The surface covered by the binder, on a bacterial protein of the DUF600 family, was a stretch of β-strand together with the helices around it. The binder was a nanobody that met this surface mainly through its CDR3 loop. Every structure here was computed, and every verdict on binding came from a prediction about the interface, with nothing measured.

The target sequence: MIDIPYQSIFNTLQEVLPDDWHKVVFYAQYGENSYSMKYFVDSGDGVYTECFKLKGISKKDIIKAFAVIDSQIMPVRKELSKKDTWYVMTLIVDDEGNFKADYEYEDISEDSIGYYQRWKEKYLNQ

The starting nanobody: QVQLVESGGGLVQAGGSLRLSCGASGTLIRYYDMGWYRQASGKQRELVASITTDLITEYADSVKGRFTISRDNAKNTVYLQMNSLKPEDTAVYYCKAVIPDPLLLYAYWGQGTQVTVSS

Predicted starting complex, target first:
Amino acid sequence: MIDIPYQSIFNTLQEVLPDDWHKVVFYAQYGENSYSMKYFVDSGDGVYTECFKLKGISKKDIIKAFAVIDSQIMPVRKELSKKDTWYVMTLIVDDEGNFKADYEYEDISEDSIGYYQRWKEKYLNQ
Amino acid sequence: QVQLVESGGGLVQAGGSLRLSCGASGTLIRYYDMGWYRQASGKQRELVASITTDLITEYADSVKGRFTISRDNAKNTVYLQMNSLKPEDTAVYYCKAVIPDPLLLYAYWGQGTQVTVSS
Repeated sequence: MIDIPYQSIFNTLQEVLPDDWHKVVFYAQYGENSYSMKYFVDSGDGVYTECFKLKGISKKDIIKAFAVIDSQIMPVRKELSKKDTWYVMTLIVDDEGNFKADYEYEDISEDSIGYYQRWKEKYLNQ
Repeated sequence: QVQLVESGGGLVQAGGSLRLSCGASGTLIRYYDMGWYRQASGKQRELVASITTDLITEYADSVKGRFTISRDNAKNTVYLQMNSLKPEDTAVYYCKAVIPDPLLLYAYWGQGTQVTVSS
């Protein structure tokens, strides 16, 4: 069984981070045949900027990076047993090399908006 | 629920033509950039063609001049016309819908349709 390739995911994400990033929180939500991704960047002041609002980083490049990340995640996730299938992955990386991955195993498709608001509170203090 | 359903695949001799269709339900494709991808056995899924909401198209080099992507927003369908087919075009073909600025959901895949080109 192949594990989630965290280093490859981060290498791809790094191509779409501003030079002064301090901490990044990456959100990947999966359905059976769908994904939704975002990331949030703290440049050291404790304030997160949503990926699509980053200066100097084009939306086109972000969308391409997400497609590459999906190509790295989807094959691994499809091989998981039902009990091991996760629906949200949260990847946290900082500029000191600290790294954490958290998973949501409950299918949140019926409460996607509500789950996302709780996720933002938990990971972004919002 | 958004669903993408591909059709039009099958077995064809080299030099032949096929037209793939991808019908969408649960949404309107006019809001999405649409694409066709393919995956040959043992290989990674690769982009074949894409078409934006503004009708800007892109093609993989291996299919330029042979394949044409188009969209019919009124019929909620995207097409891939495949001409001059070669054995190396053999793959499962997938439709993909991508919303350029999504709130929660970003991209959807179809289930795929098999194209087999015999030599």

Residues are numbered sequentially along each chain, without an antibody numbering scheme. At the outset, the binder's A107 and W109 paired backbone to backbone with the target's Y35 and N33, while the backbones of its L103 and L105 hydrogen-bonded to the target's K38 and S36. Each variant was made from the best design up to that point, the parent sequence, and compared with it.

The first variant was P102G+Y106W, both in CDR3. P102 had only grazed the target's K38, and Y106 had rested against its S36. It seemed from the prediction that this variant bound more strongly than the starting nanobody, and it became the parent sequence. G102 remained peripheral, while W106 spread over the target's Q29, S34, Y35 and S36. The binder's P100 also gained a backbone hydrogen bond to K59, and its L103 reached I113. The broader ring or a more flexible loop might have helped, but their contributions could not be separated.

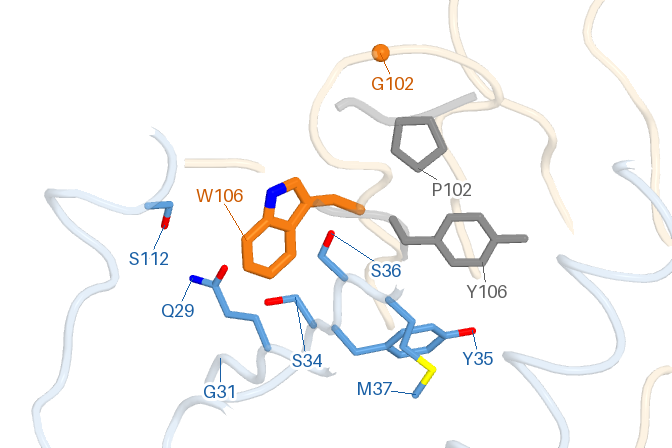
P102G+Y106W near the target's Q29, S34, Y35 and S36, with old side chains in gray, new ones in orange and target residues in blue. Here and below, any dashes link polar atoms that lie close in one sampled model; the description keeps to bonds found in a majority of the models.

L104I altered a CDR3 leucine that lay against the target's S112, I113 and Y116. Relative to the parent sequence, predicted binding deteriorated sharply. Isoleucine kept only Y116, and the neighbouring L103 lost I113 and Y116, although the binder's D101 gained a salt bridge to K59. Isoleucine is as hydrophobic as leucine but branches at the β-carbon, so shape was the likely problem.

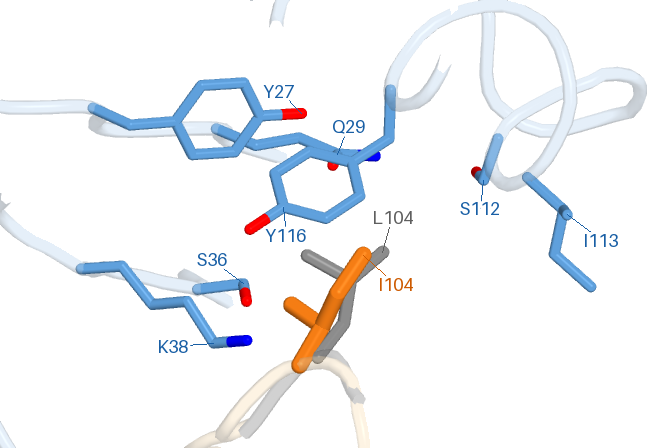
L104I with the target's S112, I113 and Y116.

L103F replaced the adjacent leucine, which touched the target's I113 and Y116 and hydrogen-bonded to K38 through its backbone. With L103F in place, the modelled target was engaged less well than by the parent sequence. The backbone bond and the Y116 contact survived, and the D101 salt bridge appeared again, but both F103 and L104 lost hold of I113. The rigid ring probably fitted less snugly against that helix.

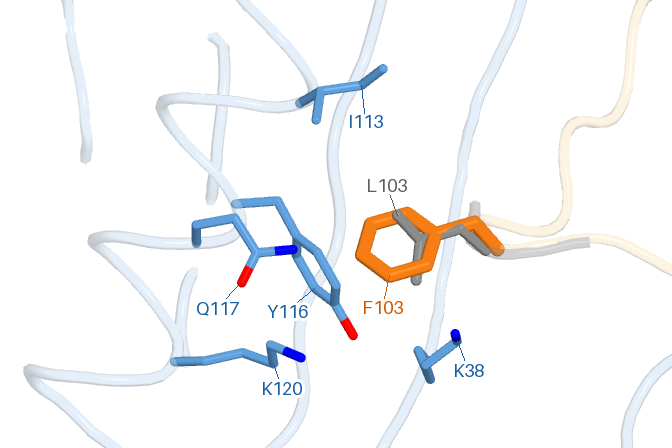
L103F with the target's K38, I113 and Y116.

D101Y+W106V changed a CDR3 aspartate at the fringe of the target's K59 and the tryptophan covering Q29 and S34 to S36. Introducing the pair greatly decreased predicted affinity. Y101 found no lasting partner, and V106 only skimmed Y35 and S36. The binder's P100 lost its bond to K59 while gaining contact with I63, and L104 shifted from S112 and I113 toward Y27 and S36. Either change could have been responsible.

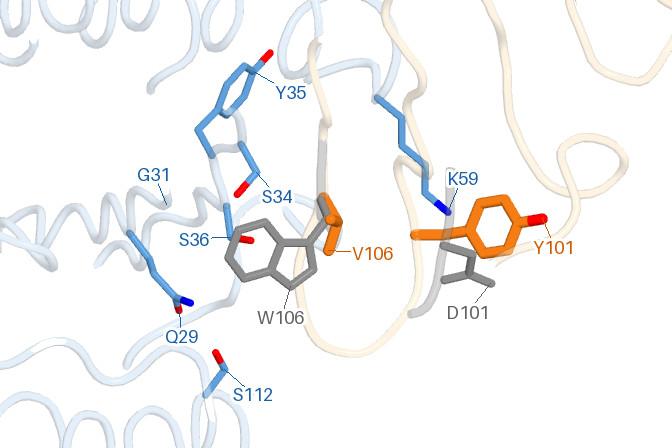
D101Y+W106V with the target's Q29, S34, Y35, S36 and K59.

W106S took the same tryptophan, with its broad footprint on the target's strands, down to serine. This variant appeared in the prediction to bind more strongly than the parent sequence, and it was carried forward. S106 sat against the target's S36 and hydrogen-bonded to it, and D101 formed its salt bridge with K59. L104 again traded S112 and I113 for Y27 and S36, while L105 gave up its backbone bond to S36. A small hydroxyl group evidently suited this polar spot better than a large ring did.

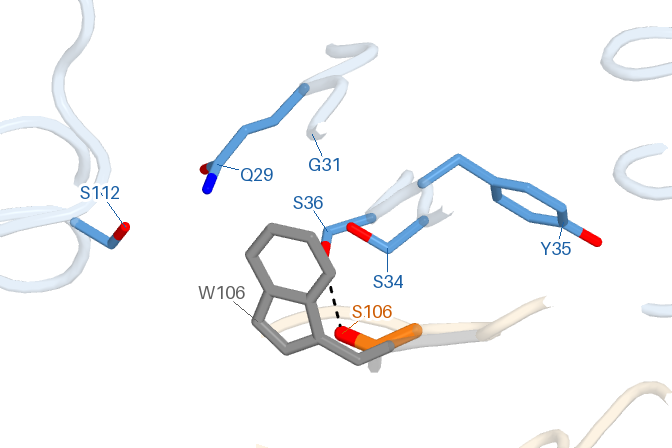
W106S with the target's Q29, S34, Y35 and S36.

E58L lay in CDR2, where the glutamate made only glancing contact with the target's K64. For this change, computed binding deteriorated relative to the parent sequence. The leucine made no persistent contact with the target. Losing a loose attraction between opposite charges could account for the result, though the contacts offered little evidence.

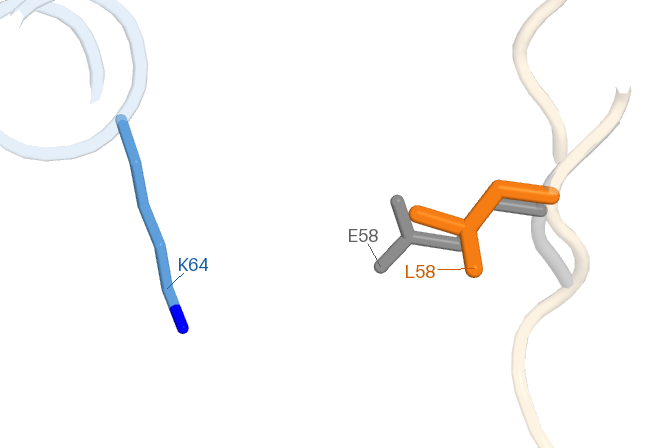
E58L with the target's K64.

S106L exchanged the serine bonded to the target's S36 for a hydrophobic side chain. With leucine there, the target was predicted to be engaged far worse than by the parent sequence. L106 merely brushed Y35 and S36, and the binder's W109 lost its packing against N33, despite a new salt bridge from E58 to K64. Leucine seemed to forfeit the hydrogen bond without burying enough surface in return.

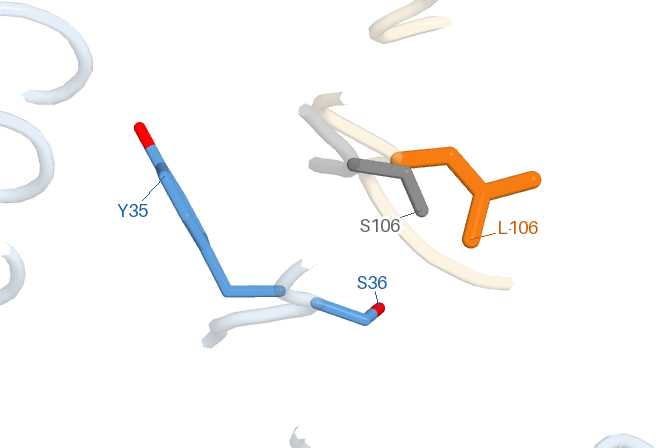
S106L with the target's Y35 and S36.

S106D put a charged group in place of that same serine, the partner of the target's S36. Introducing it decreased predicted affinity. Aspartate still hydrogen-bonded to S36, and E58 again paired with K64, but the close packing against S36 was gone. The hydrogen bond alone was apparently insufficient, perhaps because a carboxylate is costly to strip of water.

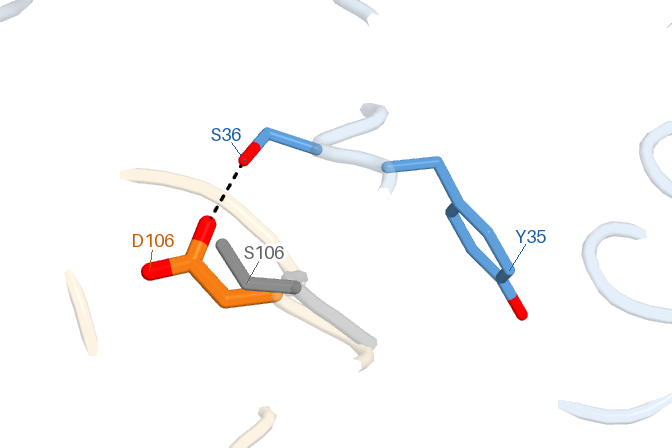
S106D with the target's Y35 and S36.

A107F enlarged the CDR3 alanine that both touched the target's Y35 and paired with its backbone. The variant seemed, as modelled, to bind far more weakly than the parent sequence. F107 kept that pairing and reached I63 and F66, and W109 gained contact with Y35. However, the binder's L105 lost its backbone bond to the target's M37 and its contact with F66. The ring probably competed for space that L105 had been using, gaining contacts at the expense of the strand pairing.

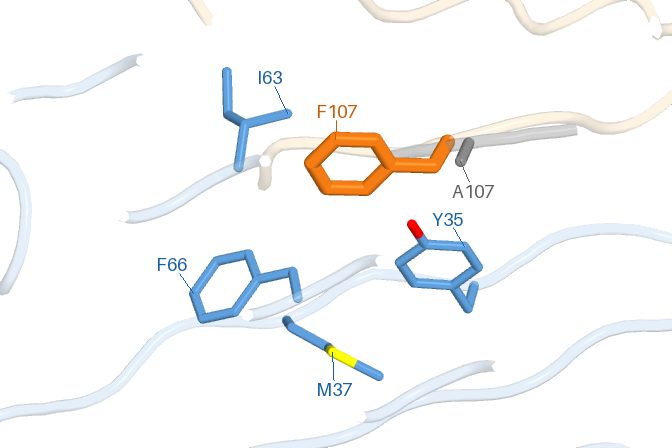
A107F with the target's Y35, M37, I63 and F66.

L104V shortened the leucine that now lay among the target's Y27, S36, K38 and Y116. Predicted binding deteriorated steeply against the parent sequence. Valine touched the same residues, and a like-charge approach between the binder's R45 and the target's K78 even disappeared, so the contacts did not explain the loss. Valine did share isoleucine's β-branch, which strengthened the suspicion that this position disliked bulk next to the backbone.

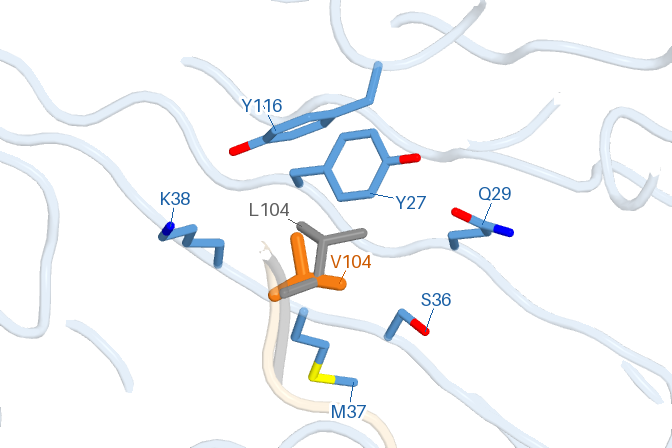
L104V with the target's Y27, S36, K38 and Y116.

A107L returned to the alanine paired with the target's Y35. With A107L in place, computed engagement of the target was far worse than for the parent sequence. The binder could not be placed reliably, so no new contacts could be read. Taken with the phenylalanine result, this suggested little room for more than a methyl group.

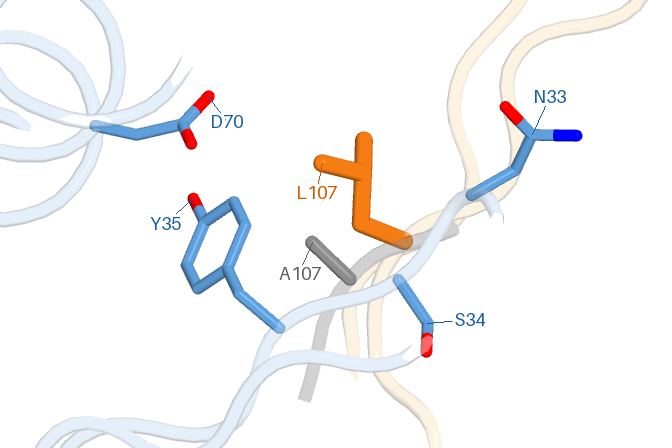
A107L with the target's N33, S34, Y35 and D70.

G102V+S106N combined changes to the glycine at the edge of the target's K38 and the serine bonded to S36. Introducing them lowered predicted affinity by a large margin. N106 kept a hydrogen bond to S36 without packing against it. The backbones of V102 and L103 gained bonds to K38 and Y116 respectively, while D101 lost its salt bridge to K59. A stiffer loop or a poorer fit at 106 might have outweighed the new bonds, but neither change was tested alone.

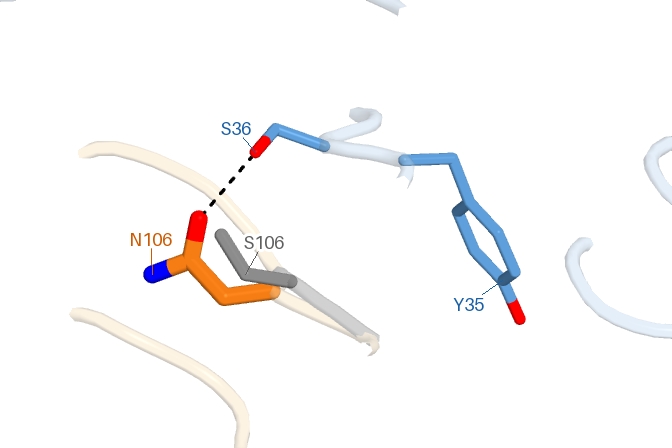
S106N with the target's Y35 and S36.

G102D changed only the glycine, which had scarcely reached the target's K38. It seemed that this variant bound less strongly than the parent sequence in the prediction. D102 formed no stable contact, and the neighbouring D101 lost its salt bridge to K59. The loop may have needed glycine's backbone freedom, or the adjacent negative charges may have repelled each other.

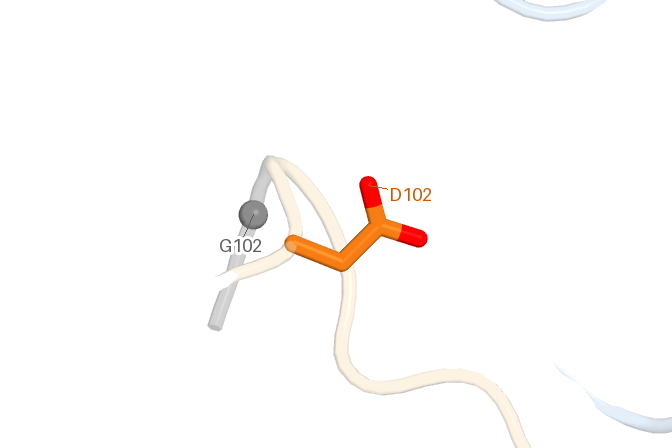
G102D, with no target residue close enough to be drawn.

L105D+A107L altered two CDR3 residues paired with the target's strand. L105 bonded to the backbone of M37 and nestled among F52, I63 and F66, while A107 lay against Y35. Relative to the parent sequence, predicted binding deteriorated severely, and no trustworthy arrangement of the complex emerged. A carboxylate would be expected to suit that hydrophobic cluster poorly, but A107L had already done comparable damage alone, so the cost of L105D remained unknown.

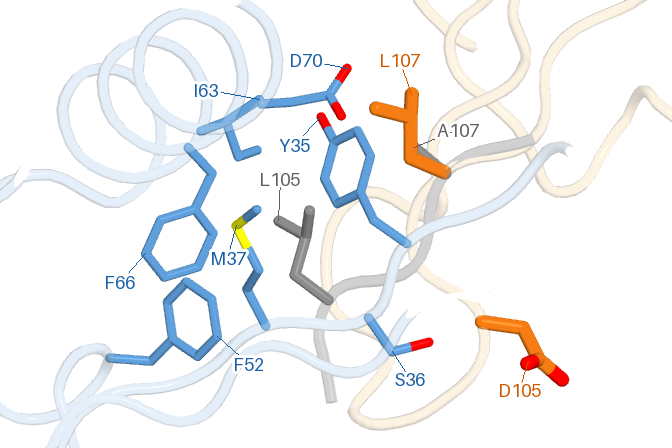
L105D+A107L laid onto the parent sequence's pose, with the target's Y35, M37, F52, I63 and F66.

S106Y restored the starting tyrosine in place of the serine bonded to the target's S36. With tyrosine back, the modelled target was engaged far worse than by the parent sequence. The ring leaned on S36 without hydrogen-bonding to it. L105 regained its backbone bond to S36, but L104 lost contact with that residue. Tyrosine's hydroxyl presumably sat too far from the backbone to do serine's job.

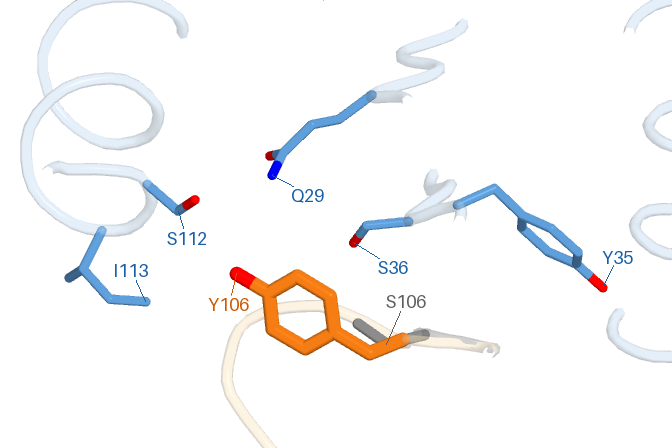
S106Y with the target's Q29, Y35, S36, S112 and I113.

L104Q made a polar residue of the leucine lying against the target's Y27, S36, K38 and Y116. Introducing it left predicted affinity about unchanged, and the parent sequence was kept. Glutamine touched only K38, to which it hydrogen-bonded. L105 gained contact with Y35, while the D101 salt bridge and the L103 backbone bond to K38 were lost. Glutamine, like leucine, is unbranched at the β-carbon, so shape seemed to matter more here than hydrophobicity.

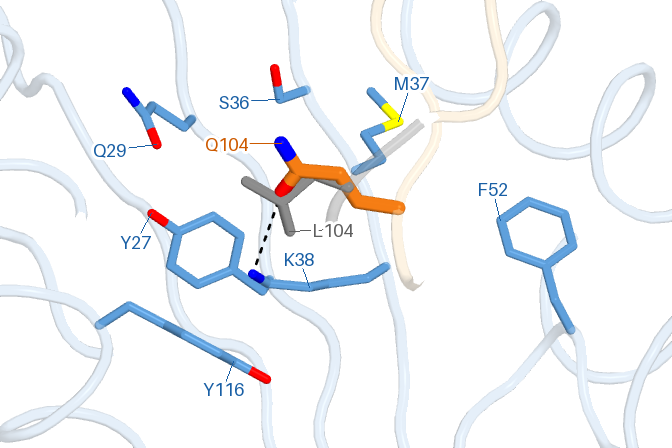
L104Q with the target's Y27, S36, K38 and Y116.

P100L replaced a CDR3 proline whose backbone hydrogen-bonded to the target's K59. This variant appeared to bind more strongly in the prediction, and it became the parent sequence. L100 lay against F52 and K59. The backbone bond was gone, as were the D101 salt bridge and the contact between L103 and Y116. Leucine probably extended the hydrophobic patch that L105 formed around F52, and this seemed to be worth more than the polar links it cost.

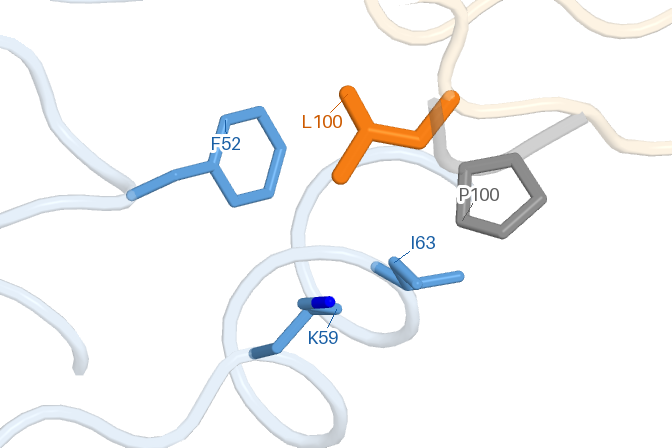
P100L with the target's F52, K59 and I63.

K96I+A107I changed two CDR3 residues that both touched the target's Y35, the lysine also hydrogen-bonding to it and the alanine pairing with its backbone. Computed binding deteriorated greatly relative to the parent sequence. I96 had no steady partner, whereas I107 kept the alanine's contacts. In the framework, R45 left the target's K78 for a salt bridge with D70, and W109 swapped its hydrogen bond to D70 for one to N33. L103 also regained I113. Both the loss of the lysine and crowding at 107 were plausible causes.

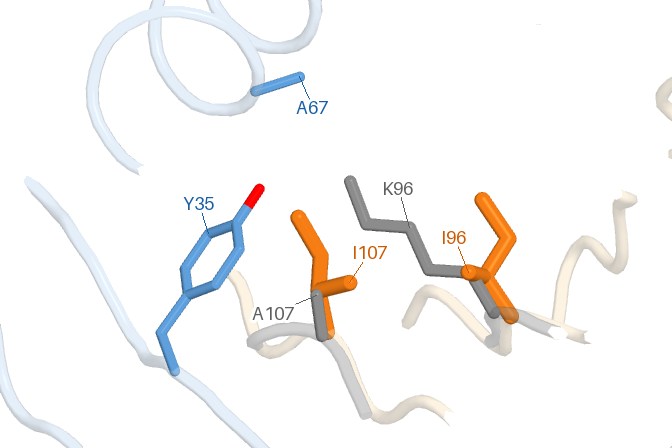
K96I+A107I with the target's Y35 and A67.

The best design overall therefore carried P100L+P102G+Y106S. It was predicted to bind far better than the starting nanobody, and its interface was modelled with confidence.

Its sequence: QVQLVESGGGLVQAGGSLRLSCGASGTLIRYYDMGWYRQASGKQRELVASITTDLITEYADSVKGRFTISRDNAKNTVYLQMNSLKPEDTAVYYCKAVILDGLLLSAYWGQGTQVTVSS

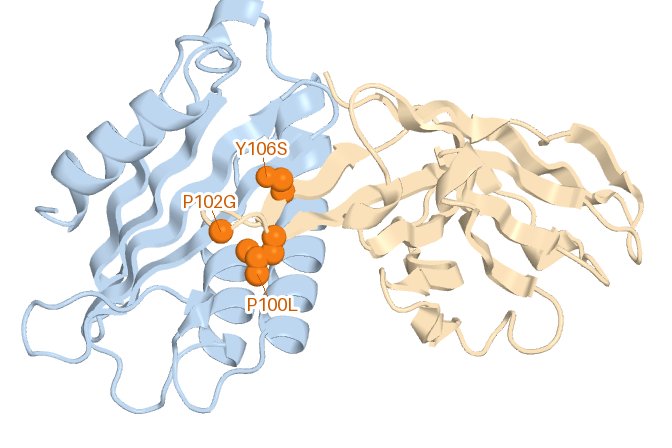
The whole final complex, with the target in pale blue, the binder in pale orange and the side chains that differ from the start as orange spheres.

For this target, the predictions favored a CDR3 running alongside the strand, with binder residues 105, 107 and 109 paired to the backbones of the target's M37, Y35 and N33. They favored leucines at 100 and 105 against the hydrophobic patch around the target's F52, although 105 was never changed alone. Position 106 did best with a small, neutral hydroxyl for S36, and 107 with alanine. Leucine or glutamine served at 104, leucine was preferred to phenylalanine at 103, and glycine to aspartate at 102. The best design also retained K96 against the target's Y35, W109 bonded to D70, and E58 in CDR2.

The predictions disfavored β-branched residues at 104, bulk or negative charge at 106, and enlargement of 107. Extra contacts and salt bridges were no guarantee of better predicted binding, which seemed to depend more on side chains that fitted without disturbing the paired backbones.